Redesigning a minibinder against a DUF1801 domain protein

A tyrosine sits in a loop of the target, a DUF1801 domain-containing protein from Flavobacteriia, beside strands bearing both hydrophobic and polar side chains. Another loop nearby is rich in arginine and lysine. The binder aimed at this protein was a helical minibinder of 83 residues. All structures and binding effects described here were computed, and none was measured.

Target sequence: MNPVEEYIERKPPEERPLWHHLRFLILESGEGITEGIKYGLPFFMHHKKIWIYLNPIKGGVDVSFMDGVQFEGVQHLLRVDGRKRVGSYRVHSVESIVHEELELLIEAAHEFKRNKS

Starting binder sequence: MKKKISKKRVKKFLKDFEKNYKDYIELGFDDEAFLENLARYLSKFFKKAFKSLKEMEEYVEKKFKDKEDQEEFKKVLDLIEKQ

Predicted structure:
């Protein structure tokens, strides 16, 4: 059984669609993406390096971009809260996701990794 | 209720933790919402491995190379104890 899938299955049934939706968007966004449980949470690695993780919050999920502070042109979409590296995009339900914003952030995350290599 | 964590899993966890503890520090301090989840996750292993907060502190002092990292992680140990 996939550990990330097991993690989501332990969530209340009403929360699972949001987790699966975010997981799908991230996994299907490009090549070289793998998933696993790190530090008790779903993590996504881009070519074996930590890239994005999903952090439960009250009433939702933070999509946390490891290097989000450095994303060009889209930092205004992220919650940084004094953090030095991580920027997060907070979502509360599948129905309330602004997919255009989230997709821009995921693309920025791919671009960041391409420019660092 | 889920099964309790075995002693074998705790030993494996601690070996991995010693190699990668800087990731725990960076994520825990850089993301306050994550810090609560991190403390809850770590408590499953630390409370099985150590009998007291003092033992946890002694472990960190022996295994972490940087004193700054030791001081920063002691905040996490307090949260672990509260779990």
């Amino acid at each position: 059984m996939n550990p990330v899938e097991e993690y989501i299955e332990r969530k209340p049934p009403e929360e699972r669609p949001l987790w699966h939706h975010l997981r799908f968007l991230i996994l299907e966004s490009g090549e070289g993406i793998t998933e696993g449980i790190k530090y008790g949470l779903p993590f996504f690695m881009h070519h074996k390096k930590i890239w994005i993780y999903l952090n439960p919050i009250k009433g939702g999920v933070d999509v946390s971009f490891m290097d989000g502070v450095q994303f060009e042109g889209v930092q205004h979409l992220l919650r940084v809260d004094g953090r030095k590296r991580v920027g997060s995009y907070r979502v509360h339900s599948v129905e309330s996701i602004v997919h255009e914003e989230l997709e821009l952030l995921i693309e920025a995350a791919h671009e960041f990794k391409r420019n660092k290599s | 209720m889920k099964k309790k964590i075995s002693k074998k899993r705790v030993k494996k966890f601690l070996k991995d933790f010693e190699k990668n503890y800087k990731d725990y520090i960076e994520l825990g301090f850089d993301d306050e919402a994550f810090l609560e989840n991190l403390a809850r996750y770590l408590s499953k292993f630390f409370k099985k491995a150590f009998k007291s907060l003092k033992e946890m502190e002694e472990y960190v002092e022996k295994k972490f190379k940087d004193k700054e990292d030791q001081e920063e992680f002691k905040k996490v140990l307090d949260l672990i104890e509260k779990q």

Every change was made in the binder, and each design was built on and compared with the incumbent, the best design up to that point. The starting binder could not be placed reliably on the target.

Design 1. E26D shortened an acidic side chain in the binder's first helix, where the glutamate had no known partner. The change was predicted to leave binding about as it was. The binder still had no dependable position, so little could be learned about the local chemistry, and the starting sequence remained the incumbent.

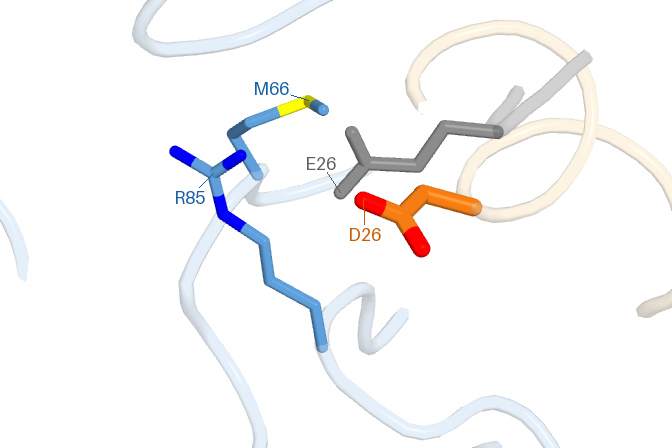
E26D near target M66 and R85, with the old side chain in gray, the new one in orange and target residues in blue. Only one of the repeated predictions is pictured each time, with dashes for its possible hydrogen bonds; the text follows the consensus of the predictions, so the two can differ.

Design 2. N37K replaced a neutral amide in the second helix, whose contacts were likewise unknown, with a long, positively charged side chain. This variant was predicted to lose affinity. Its placement stayed uncertain, so no particular interaction could be blamed, and the change was dropped.

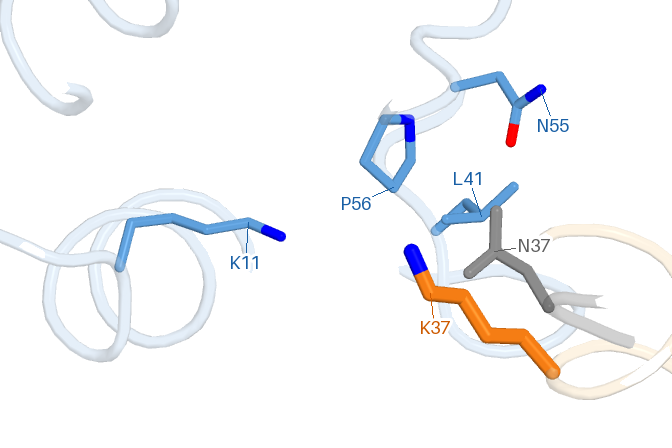
N37K with target K11, L41, N55 and P56.

Design 3. D31R reversed a charge in the loop between the first two helices, at an aspartate with no assignable contacts. With arginine there, predicted affinity fell. Extra positive charge may be unwelcome near the target's basic loop, but without a trustworthy model of the complex this was only a guess.

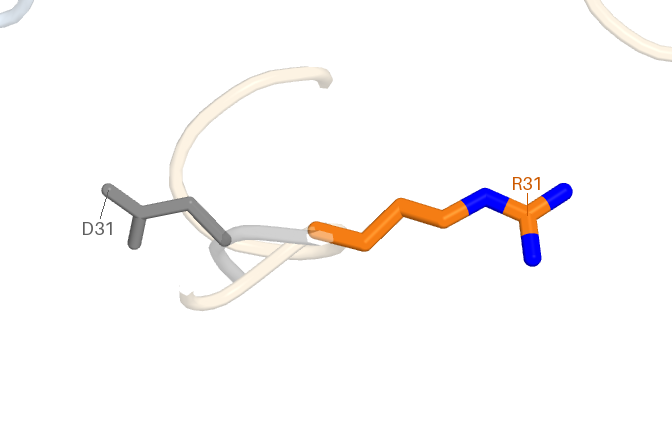
D31R, with no target residue close enough to be drawn.

Design 4. N37L exchanged the asparagine, still without a known partner, for a hydrophobic residue of similar size. In its presence, modelled binding appeared diminished, and the docking remained unresolved. Since lysine and leucine had both fared worse, the position seemed to prefer a compact polar group.

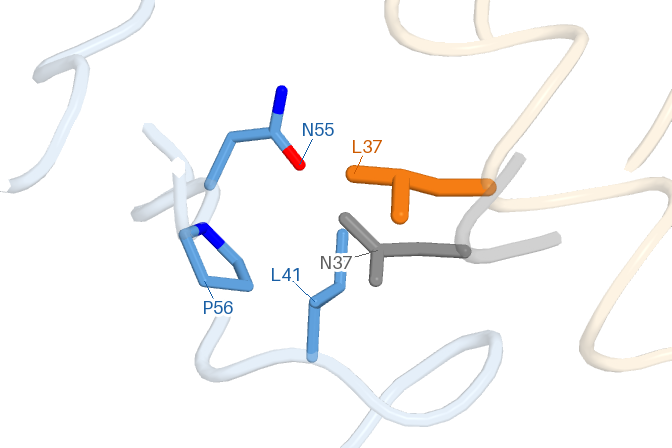
N37L with target L41, N55 and P56.

Design 5. Y41N put a small amide in place of a second-helix tyrosine whose contacts could not be read. The predicted effect on binding was detrimental. No reliable complex emerged, although losing a broad aromatic surface could plausibly have weakened either the interface or the binder's own packing.

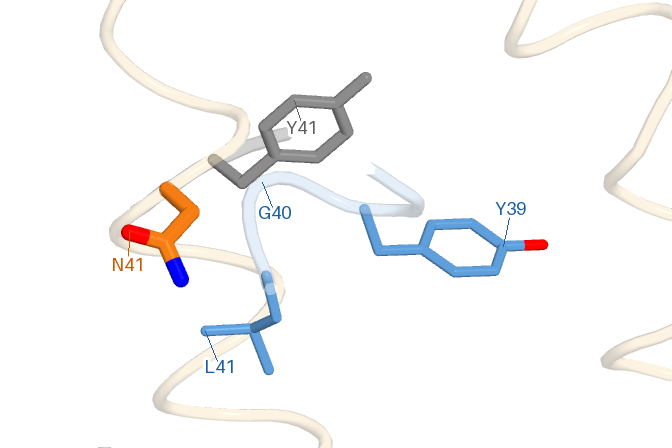
Binder change Y41N with target Y39, G40 and L41.

Design 6. F34L traded an aromatic ring in the second helix, again without established contacts, for a smaller aliphatic group. The calculations suggested that this left binding essentially alone. Neither version docked convincingly, so the tie was weak evidence that the two side chains were interchangeable. F34 stayed.

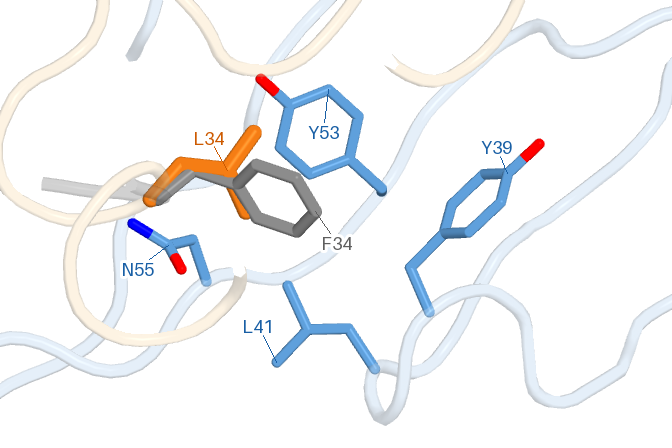
F34L with target Y39, L41, Y53 and N55.

Design 7. Y41F removed only the hydroxyl from the binder's tyrosine, whose partners were still undefined. The variant was expected to lose affinity. Its orientation was also uncertain, but the two results at this position suggested that neither a polar group nor a ring was enough alone. Tyrosine supplies both.

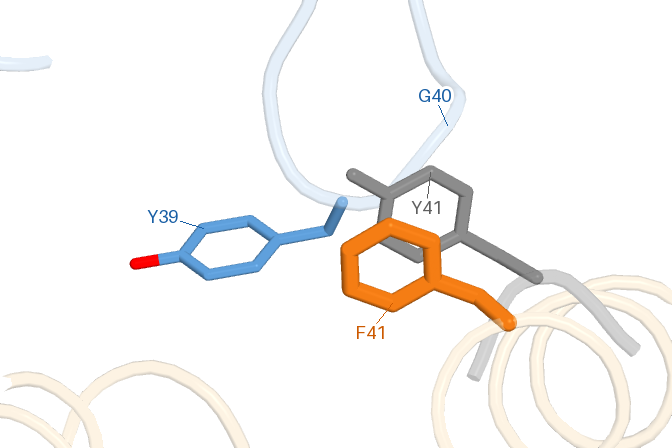
Binder change Y41F with target Y39 and G40.

Design 8. K7E reversed a charge early in the first helix, where the lysine had no identifiable partner. Predicted affinity rose, and this design became the incumbent. Interface contacts could now be read, yet E7 itself made no lasting one, so contacts did not explain the gain. Less positive charge may have suited a basic target surface, or the glutamate may have steadied the helix.

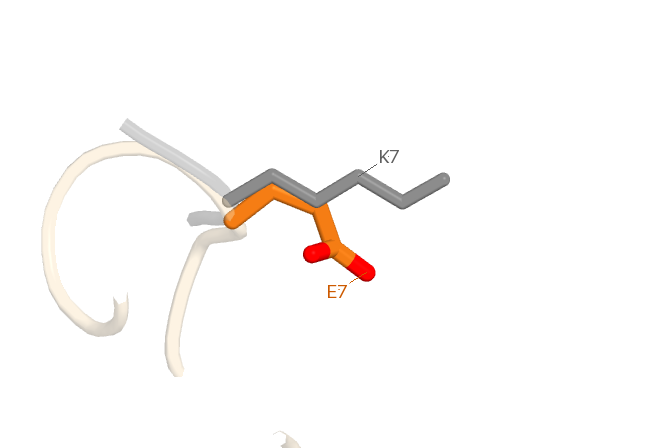
K7E, with no target residue near enough to appear.

Design 9. A33D added a carboxylate near the start of the second helix, where the alanine had hydrogen-bonded through its backbone to target N55. Modelled binding appeared enhanced, and the change was carried forward. D33 kept that bond, rested against target I57 and formed salt bridges with target R83 and R90. It also lay near the target's acidic D62, while binder D31 no longer did. Attraction to the arginines probably outweighed the repulsion.

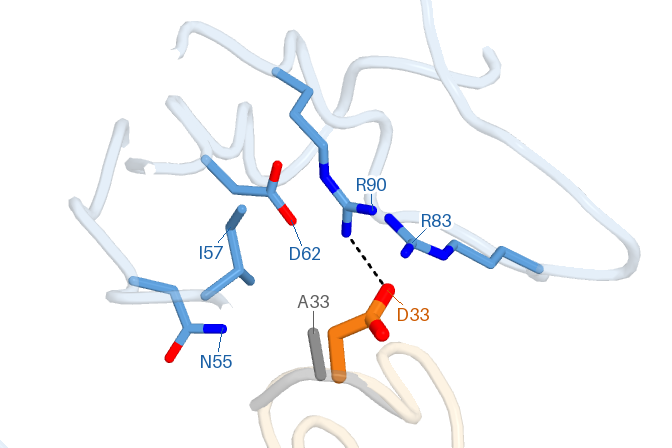
A33D with target N55, I57, D62, R83 and R90.

Design 10. D30S altered a binder loop residue that lay along target R83, K84, R85 and V86. The aspartate's backbone had hydrogen-bonded to R83, and its side chain to the backbone of K84, R85 and V86. The computed effect was unfavorable. Serine bonded instead to the backbone of target D81, and contacts shifted elsewhere, with binder F34 leaving target Y39 and binder D33 losing its bond to target N55. A carboxylate can accept hydrogen bonds from several backbone amides at once, which a hydroxyl probably could not match.

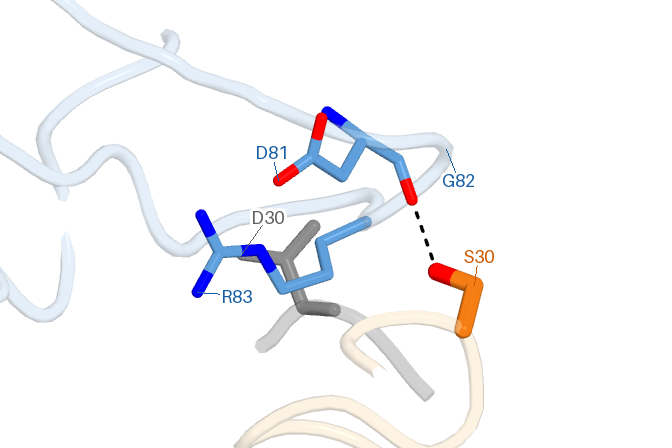
D30S with target D81, G82 and R83.

Design 11. D30Y placed a bulky aromatic residue at the same position, where the aspartate nestled against the target loop from R83 to V86. This was predicted to worsen binding greatly. The binder could no longer be placed with confidence. Tyrosine lacked the charge, as serine had, and was probably also too large for the space.

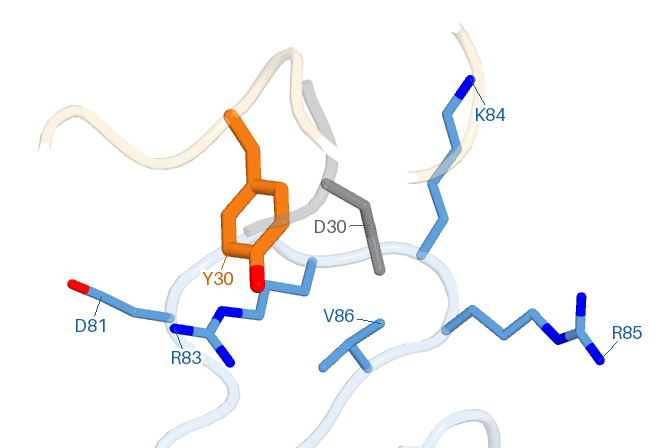
D30Y with target D81, R83, K84, R85 and V86.

Design 12. D33P replaced the aspartate that touched target N55 and I57 and paired with target R83 and R90. The variant lost predicted affinity. Proline retained the contact with I57 but neither the salt bridges nor the backbone hydrogen bond, and binder D31 again approached target D62. Like the original alanine, proline offered the arginines no charge, which supported the reading that an acid belonged here.

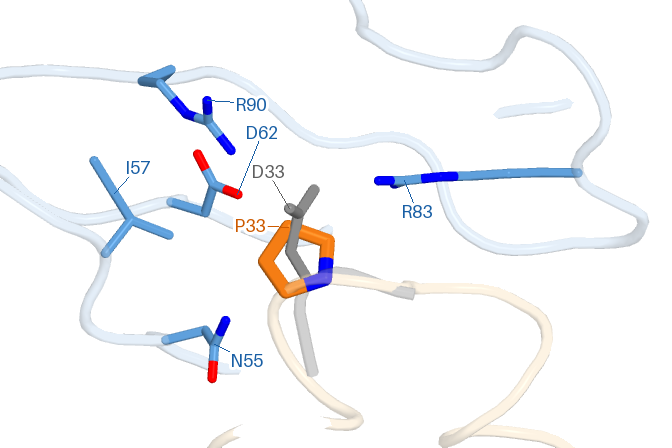
D33P with target N55, I57, D62, R83 and R90.

Design 13. E32D shortened a second-helix glutamate that had no persistent contact with the target. With the shorter acid, computed affinity fell. D32 made no such contact either, but nearby binder D30 lost its backbone bond to target R83 and its close fit against R83 and K84. The cost was probably indirect, perhaps because aspartate altered the geometry where the loop entered the helix.

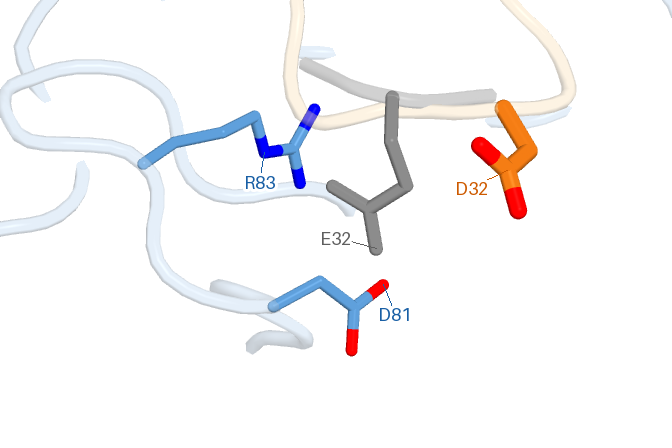
E32D with target D81 and R83.

Design 14. Y24L swapped a first-helix tyrosine, which leaned against target Y39, for leucine. Modelled binding appeared greatly enhanced, and this design took over as incumbent. L24 still met Y39, while binder L27 no longer did, and binder D30 gave up its backbone bond to target R83 and its contact with K84. Binder D31 came near target D62. These shifts did not account for so large a gain, but the smaller side chain may have let the helices settle better around Y39.

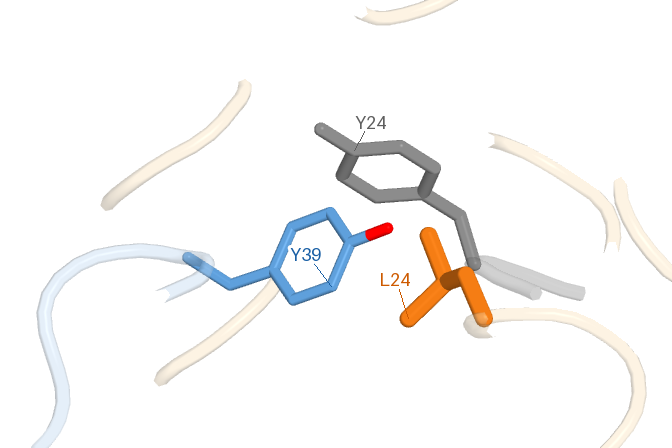
Y24L with target Y39.

Design 15. D30V put a branched hydrophobic residue in place of the loop aspartate, which in the new incumbent lay against target R83. The predicted effect was severely detrimental. Valine only grazed target Y53 and R83. With serine, tyrosine and valine all inferior, the position seemed to need a small acid, whether to complement the target's basic loop or to shape the binder's own turn.

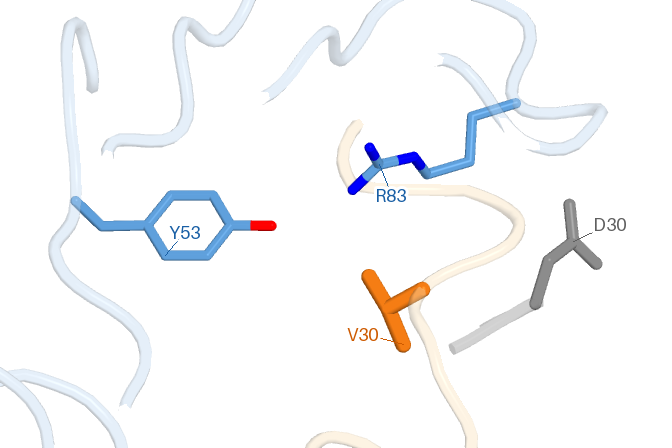
D30V with target Y53 and R83.

Design 16. L24F restored an aromatic ring where leucine had been touching target Y39. This was predicted to weaken binding sharply. F24 also reached Y39, binder D23 gained a hydrogen bond to it, and contacts returned between binder L27 and target Y39 and between binder D30 and target K84. Added contacts evidently did not guarantee a better design. Since phenylalanine and tyrosine both trailed leucine by far, the likely problem was the ring's bulk or shape rather than the hydroxyl.

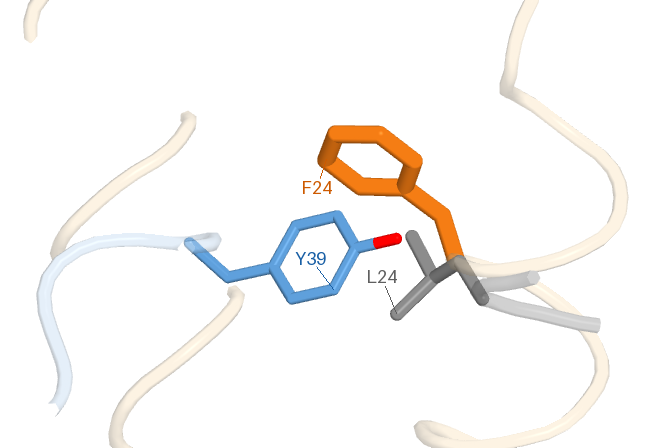
L24F with target Y39.

Design 17. F17Q made a polar residue of a first-helix phenylalanine that had no consistent contact with the target. The variant was predicted to lose a great deal of affinity. Q17 had no regular partner either. Binder F34 came away from target N55, although binder D30 gained hydrogen bonds to the target's basic loop. The contacts explained little; F17 may have belonged to the hydrophobic core that held the binding helices in place.

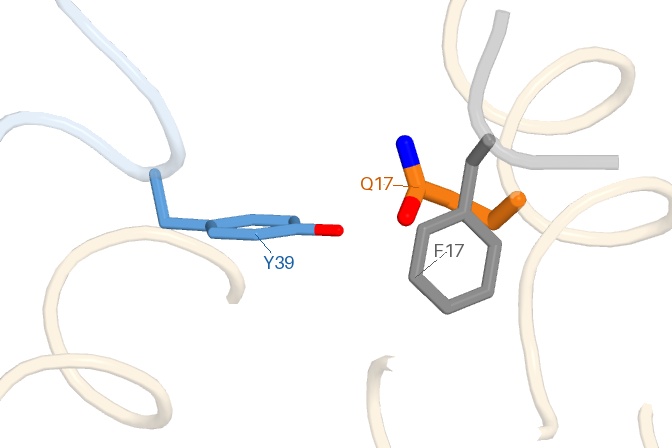
F17Q with target Y39.

Design 18. L27I moved the side-chain branch closer to the backbone at a first-helix residue seated against target F43, Y53 and M66. Predicted affinity rose, and the design became the incumbent. I27 kept the same partners. Binder F17 now reached target Y39, the backbone of binder N20 hydrogen-bonded to that tyrosine, and binder D30 shifted from target R83 to G82. Isoleucine probably fitted the hydrophobic patch in a way that brought more of the helix against Y39.

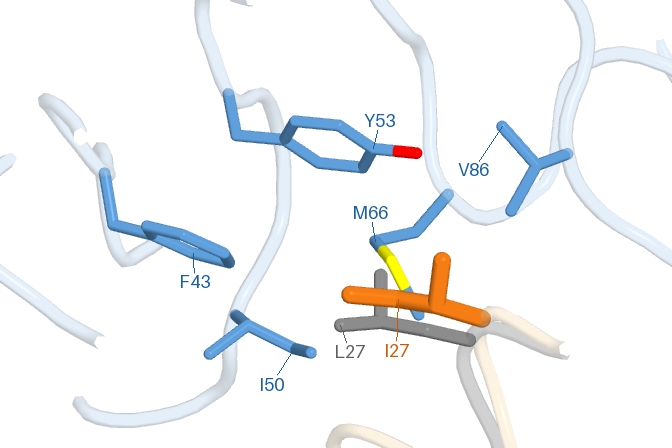
L27I with target F43, I50, Y53, M66 and V86.

Design 19. E26D was tried again, now in a binder whose glutamate formed a salt bridge with target R85. Modelled binding appeared largely unaffected. D26 kept the salt bridge, suggesting that the flexible arginine could reach an acid of either length. The incumbent retained E26.

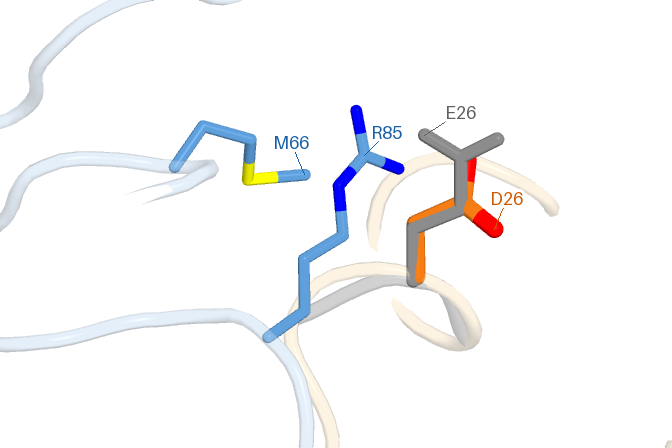
E26D with target M66 and R85.

The best design overall was design 18, carrying K7E/Y24L/L27I/A33D. It was predicted to bind far better than the starting sequence, and its interface was modelled with confidence.

Final binder sequence: MKKKISEKRVKKFLKDFEKNYKDLIEIGFDDEDFLENLARYLSKFFKKAFKSLKEMEEYVEKKFKDKEDQEEFKKVLDLIEKQ

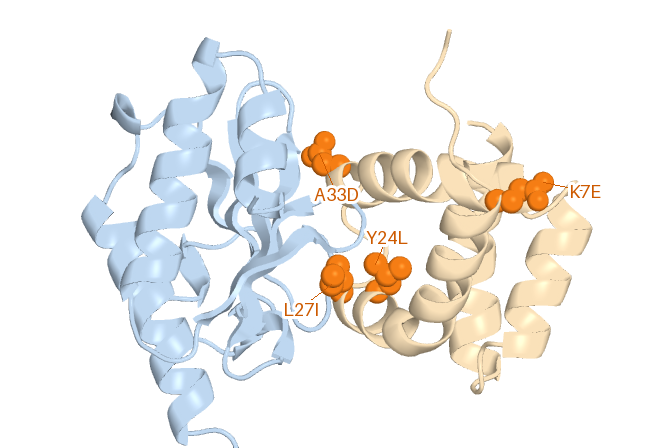
The whole final complex, with the target in pale blue, the binder in pale orange and side chains that differ from the start as orange spheres.

The predictions favored a binder that surrounded target Y39 with mostly hydrophobic side chains, supplied by F17, L24, L38 and Y41, with a backbone hydrogen bond from N20. Position 24 did best with leucine, and position 27 with isoleucine against target F43, Y53 and M66. Binder F34 covered target L41, Y53 and N55, while binder N37 hydrogen-bonded to N55 and the backbone of target P56. That late view fitted the early preference for N37 and Y41, though those tests, like the tolerance of leucine at 34, came without a reliable complex.

The target's arginines called for acids. Binder E26 paired with R85, where aspartate served about equally, D31 with R83, and D33 with R90, despite the nearby target acids D62 and D81. Binder position 30 favored aspartate over every alternative tried, and glutamate was preferred at 7 and 32, away from direct contact. The predictions argued against aromatic rings at 24, glutamine in place of F17, uncharged residues at 30 or 33 and, less certainly, positive charge at 31 or 37.